Student: How does a nanobody grip a site where exposed aromatic rings, awkward in water, lie among charged side chains that are costly to bury?

The target is a BrnT family toxin from Treponema: MGKTVIHGNFEWDSDKAETNKKKHGIAFEEILPMFYSPLFWEQLDTAHSTAEETRYWGIARINGFVVVVCNYMEKKRIRIISARISTKEEERRYEEWCKQFYR

The starting nanobody is: QVQLQESGGGLVQAGDSLRLSCAASGRSISNSRMGWFRQAPGKEREFVAASRIFNYITDSVKGRFTISRNNAKNTVYLQMNSLKPEDTAVYYCVAAVPPEGATSINDLSEVYWGQGTQVTVSS

The predicted pose of the binder on its target:
């Protein structure tokens, strides 16, 4: 386990951020704007949530890619666990869902 | 099955304040992202504010509008201060509510819209 990196309203483990960048090509600090996107939506991750830790999948388009982030609230900050490029199916569903807002 | 009912719209003078309310029924909104969109005549619908973990306010109204929620009352609010004629629009409440039994990102939230409430700001 690395050190907790604090970046404004966000935090993450330094080793997980490095592993995530190697595996997925995403630096956590580059995707933070997605949380403020008007089309950012979070979905409760019932499979990975516990009574002590409510986890979410967040999804939005950022820098030309649809990104899926796994996160939870740690006191006053969002703790980022992982971030990856969406699958083609996830992107298709996300784009279809977005159309509901601009019809 | 979620129903959203807005209230608090009306005709006001520039500089006035209004508070919009959106009451949800059918399901709890405590795990849902709630927000506000608006649509001015002849324009596309635009995002105004959202609330869940953090509040987000679009740049054009930042410092004048505030979003808040009361999960116990199943209600979200939009406080609009220092209103300008440019804020004239129909304001829509929106909720993204996870489907029953959602277990993955492929079970994206269902989107529910209110009927809209007219806000008119005269010079």
């Amino acid at each position: 386990m690395g050190k907790t990196v604090i970046h404004g309203n966000f935090e993450w483990d330094s080793d997980k951020a490095e592993t995530n960048k190697k595996k997925h090509g995403i630096a956590f600090e580059e995707i933070l704007p997605m949380f403020y996107s008007p089309l950012f939506w979070e979905q409760l991750d019932t499979a990975h949530s516990t009574a002590e830790e409510t986890r979410y999948w967040g999804i939005a388009r950022i820098n030309g890619f649809v990104v899926v982030v796994c996160n939870y609230m740690e006191k006053k900050r969002i703790r980022i666990i992982s971030a990856r490029i969406s699958t083609k199916e996830e992107e298709r569903r996300y784009e279809e869902w977005c159309k509901q807002f601009y019809r | 099955q979620v129903q959203l009912q807005e209230s608090g719209g009306g005709l006001v003078q520039a500089g006035d304040s209004l508070r919009l309310s959106c009451a949800a029924s059918g399901r709890s909104i405590s795990n849902s992202r709630m927000g506000w969109f608006r649509q001015a005549p002849g324009k596309e619908r635009e995002f105004v504010a959202a609330s869940r973990i953090f509040n987000y306010i679009t740049d054009s109204v930042k410092g004048r509008f505030t979003i808040s929620r009361n999960n116990a009352k199943n209600t979200v609010y939009l406080q609009m201060n220092s209103l300008k004629p440019e804020d004239t629009a129909v304001y829509y409440c929106v909720a993204a509510v996870p489907p029953e039994g959602a277990t993955s990102i492929n079970d994206l939230s269902e989107v529910y819209w209110g009927q809209g409430t007219q806000v008119t700001v005269s010079s």

Tutor: It must cover greasy surface without stranding polar groups. All structures and binding effects here are computed, not measured. Numbering is sequential along each chain, not an antibody scheme.

Student: What does the first trial, I53Y+F54D+T103H, do to the nanobody?

Tutor: Computed binding goes down. Originally, CDR2's I53 and F54 share target I78, while CDR3's T103 only grazes a loop. Putting charge against that greasy spot may hurt, but the variant has no reliable pose to show why.

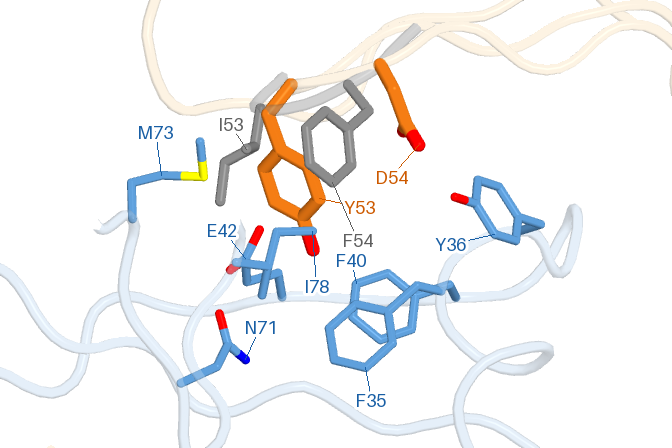
I53Y+F54D near target M73 and I78, with old side chains gray, new ones orange and target residues blue. In every panel, a dashed line is a polar contact in that particular model; the discussion ignores those that don't recur across predictions.

Student: And A96T, in CDR3?

Tutor: Predicted affinity holds level, so the start stays. Threonine meets target W97 where alanine meets W41, and binder R33 loses its hold on target F40.

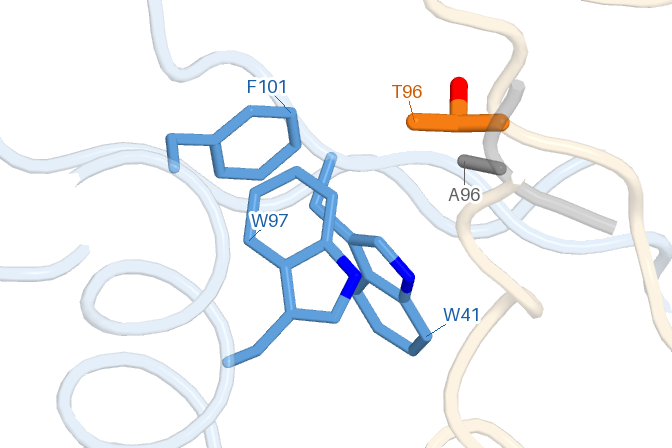
A96T beside target W41, W97 and F101.

Student: What about I53F+Y56R+P98F?

Tutor: Computed binding is about unchanged. Both phenylalanines reach more target residues, including E42, and binder R56 hydrogen-bonds to target Y36's backbone, while binder V94 leaves target F101. Extra contacts need not pay.

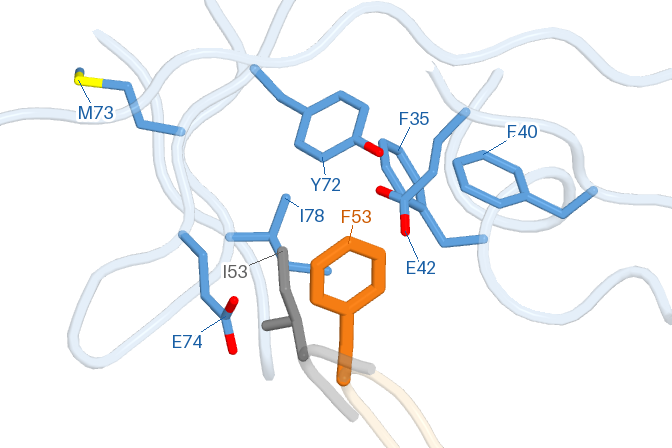
I53F near target F40, E42 and I78.

Student: How does S109P fare?

Tutor: It is expected to enhance affinity and becomes the running best. Proline keeps serine's backbone hydrogen bond to target W97 and lays its ring against both W41 and W97. It may also stiffen CDR3, whose P98 now reaches target W41.

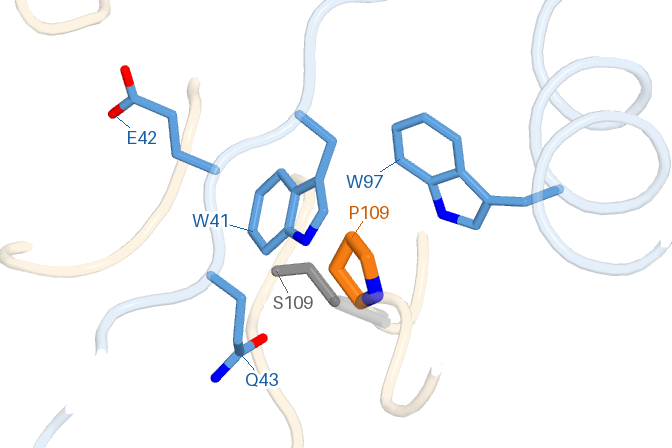
S109P beside target W41 and W97.

Student: And P109L?

Tutor: Computed binding drops. Leucine still touches both tryptophans, but the backbone bond disappears, suggesting that greasiness cannot substitute for loop geometry.

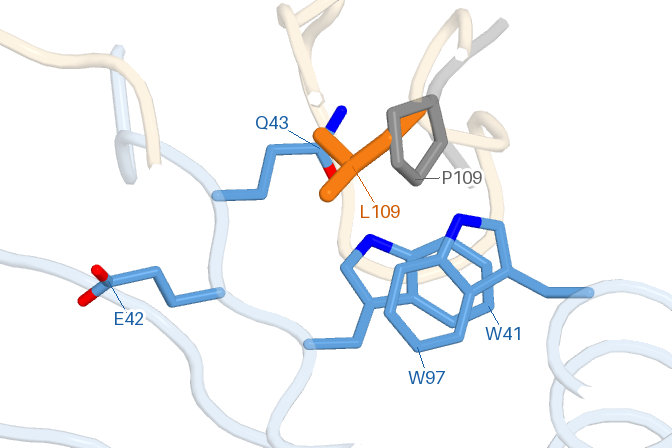
P109L beside target W41 and W97.

Student: What about P109I?

Tutor: That is expected to reduce affinity sharply. No dependable pose emerges, so the cause is uncertain; perhaps isoleucine cannot hold proline's shape against the tryptophans.

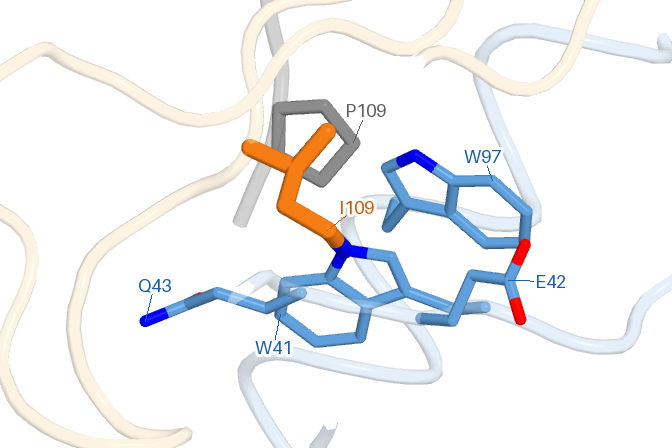
P109I near target W41 and W97.

Student: What does Y56V do in CDR2?

Tutor: Computed binding goes up, and the replacement is kept. Tyrosine touches target Y36 and P38, valine only Y36. A compact side chain may fit more easily, though the contacts alone don't explain the gain.

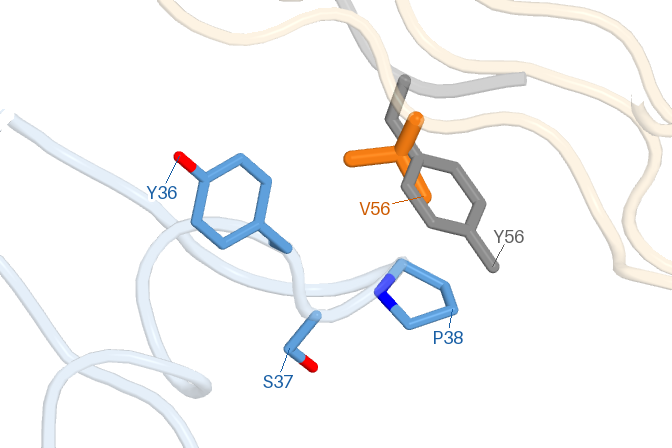
Binder Y56V near target Y36 and P38.

Student: And R33N+I105M+N106T?

Tutor: Together they are expected to reduce affinity. In CDR1, N33 lacks arginine's hydrogen bonds to the target backbone at P38 and F40. Binder M105 keeps isoleucine's partners, and T106 adds a backbone bond to target R93. No single replacement can be blamed.

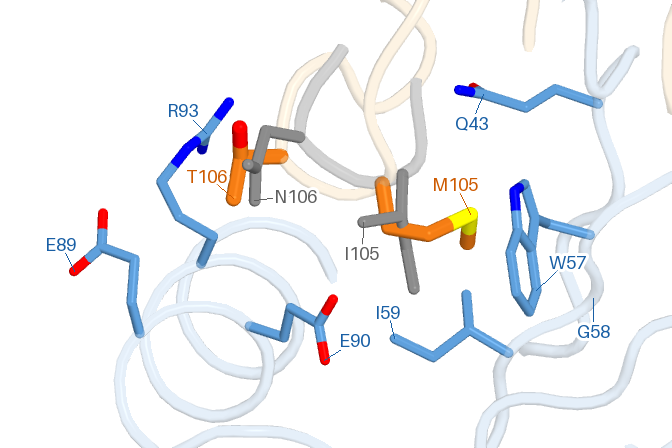
I105M+N106T near target W57, I59, E90 and R93.

Student: How about A96T+I105M+L108M?

Tutor: Computed binding rises, making this the running best. Binder residue 96 shifts from target W41 to W97 and F101, while both methionines pick up W41. Flexible, nonpolar chains plausibly mold around these rings, but the three share the credit.

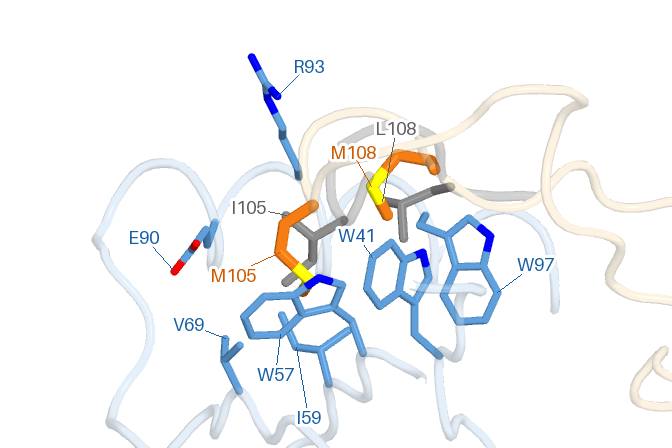
I105M+L108M among target W41, W57, I59 and W97.

Student: What does I57Y change?

Tutor: Predicted affinity hardly moves. Neither side chain at this CDR2 position keeps lasting contact with the target.

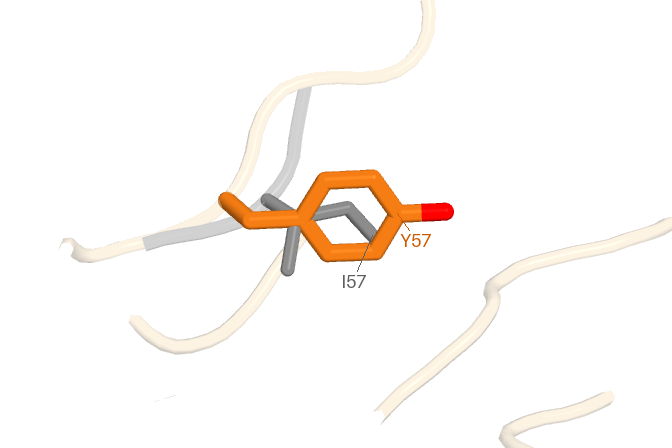
I57Y, with no target residue close enough to draw.

Student: And I29L+R33N+N106T?

Tutor: Computed binding stays about level. Binder residue 29 remains off the interface, and N33 bonds to target F40's backbone instead of S37 and P38. Binder T106 engages target E89, E90 and R93, but D107 loses its bond to target Q43.

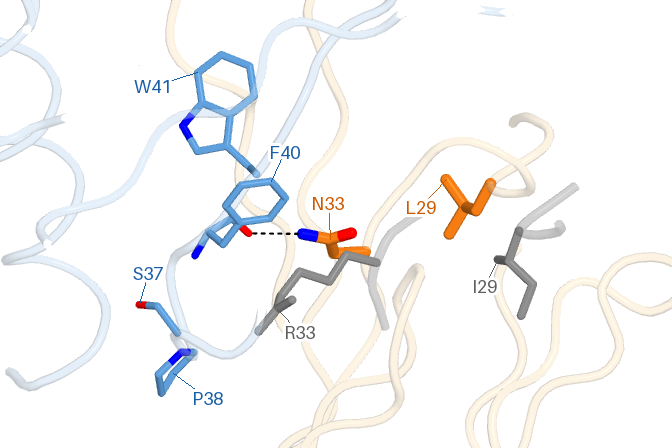
R33N+I29L with target S37, P38 and F40.

Student: What about R33N+I57Y+E110D?

Tutor: This trial is expected to reduce affinity. Binder N33 loses arginine's backbone bonds, while positions 57 and 110 stay disengaged. Binder R52 trades salt bridges with target E42 and E74 for backbone bonds, possibly a poor exchange.

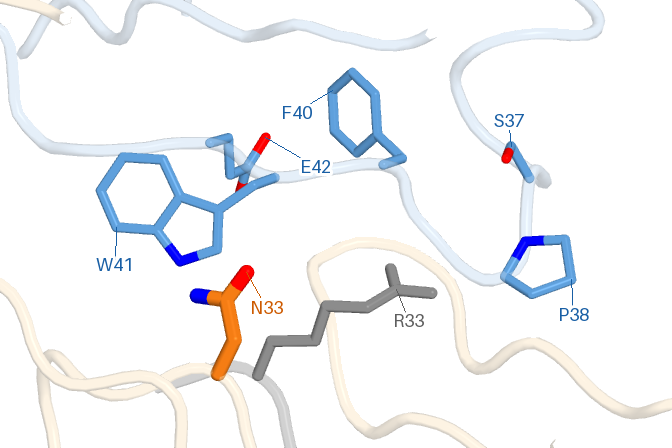
R33N near target P38, F40 and E42.

Student: And N31D, in CDR1?

Tutor: No real change in affinity is expected. Asparagine merely brushes target E42 and Y56, and aspartate holds nothing steadily, so little seems at stake.

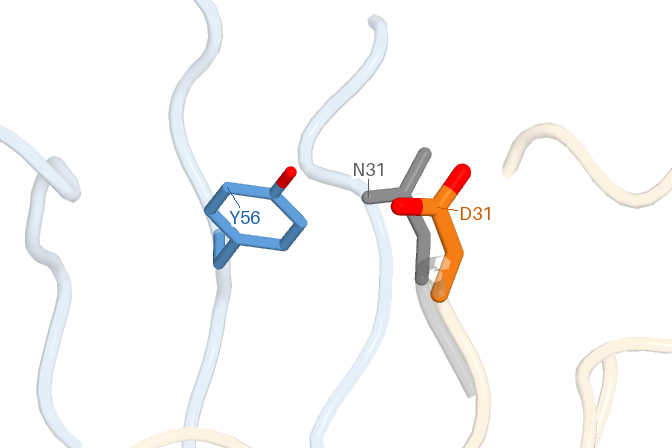
N31D near target Y56.

Student: How does R33Y+A102G+N106P do?

Tutor: Computed binding falls. Binder Y33 keeps the bond to target P38 but not S37, G102 stays peripheral, and P106 meets target W57. Binder R52's salt bridges and S104's bond to target Q43 vanish, perhaps because the loops shift.

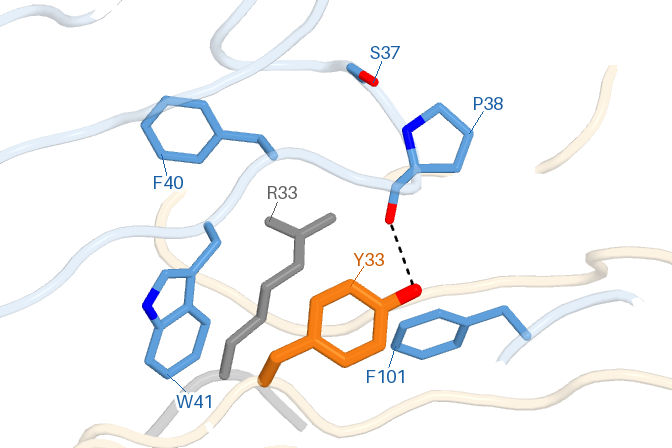
R33Y near target S37 and P38.

Student: And R52L+F54I+N106L?

Tutor: They are expected to reduce affinity. Binder L52 cannot form arginine's salt bridges, and I54 misses target N9 and F10, which phenylalanine reaches. Those losses may outweigh L106's new contacts with target E89 and E90.

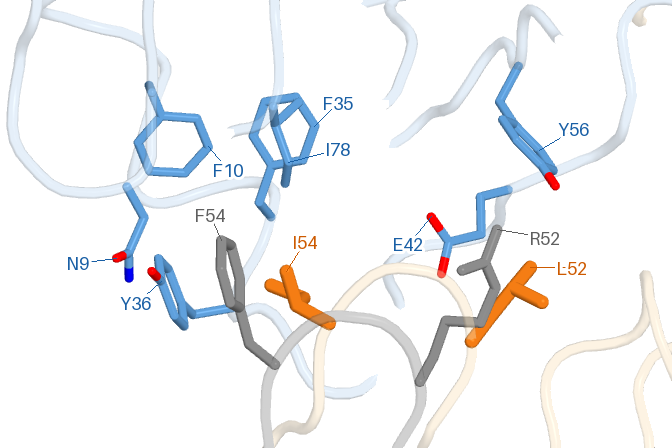
F54I+R52L near target N9, F10, Y36 and E42.

Student: What about R33N+R52S+N106T?

Tutor: Computed binding goes up, and all three are carried forward. Binder N33 bonds to target F40's backbone, and T106 settles against target E89 and E90, bonding to R93. Binder S52 gives up the salt bridges, yet I53 gains target F40, and P98 and P99 gain target W41. Since R33N+N106T is neutral alongside I29L, I infer that the small serine lets its neighbors close in.

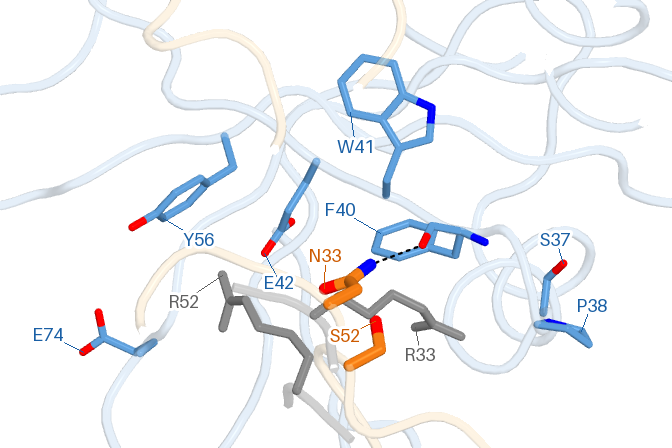
R33N+R52S near target F40, E42 and E74.

Student: And I53V+P109S+V111F?

Tutor: Computed binding goes down steeply. In the running best, I53 touches target F35, F40 and I78, while P109 and V111 share target W97. The variant cannot be placed reliably, so disruption of those patches is only a guess.

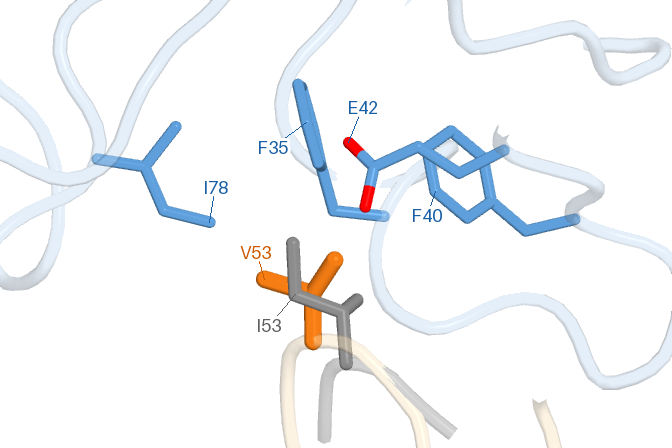
I53V near target F35, F40 and I78.

Student: What does S52L+A102I+T106I do?

Tutor: It is expected to reduce affinity greatly. Binder I106 keeps threonine's contacts, I102 loses alanine's faint ones, and L52 only skims the surface. Binder I53 loses target F35 and F40, perhaps through crowding, though this scarcely explains so large a drop.

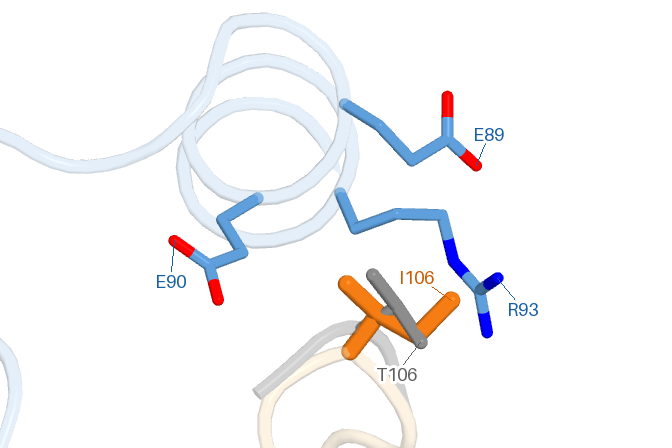
T106I beside target E89, E90 and R93.

Student: Which design is best overall?

Tutor: The one carrying R33N+R52S+Y56V+A96T+I105M+N106T+L108M+S109P. Its computed binding is far above the start's, and its interface is confidently predicted.

Its sequence is: QVQLQESGGGLVQAGDSLRLSCAASGRSISNSNMGWFRQAPGKEREFVAASSIFNVITDSVKGRFTISRNNAKNTVYLQMNSLKPEDTAVYYCVATVPPEGATSMTDMPEVYWGQGTQVTVSS

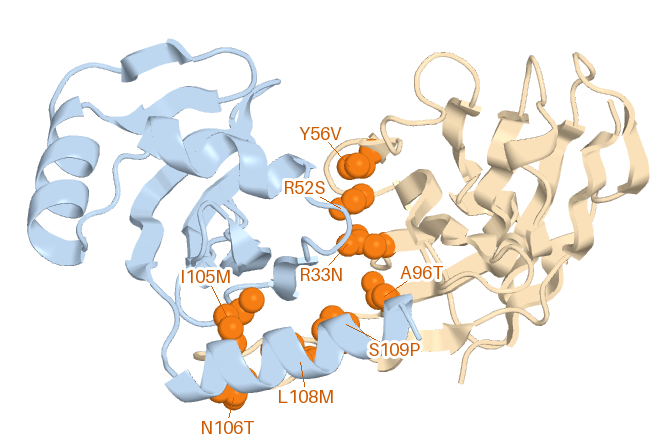
The final complex, target pale blue and binder pale orange, with changed side chains as orange spheres.

Student: So what does this target want from a binder?

Tutor: The predictions favor close nonpolar cover for its aromatic rings. In CDR3, that means flexible M105 and M108 around target W41, with T96 and V111 against target W97 and F101. Proline at binder position 109 offers both ring contact and a backbone bond. Framework F37 and W113 help enclose target F101.

In CDR2, they favor hydrophobic I53 and aromatic F54 over target F35 and I78, and compact V56 against target Y36. Small polar residues at binder positions 33, 52 and 106 work as a set, and the salt bridges are dispensable in that setting. Only the gains from P109 and V56 are isolated by single replacements.

They argue against leucine or isoleucine at binder position 109 and, less certainly, against combinations that remove F54's ring or put leucine at 52. Changes at outlying positions 31 and 57 alone offer no predicted gain.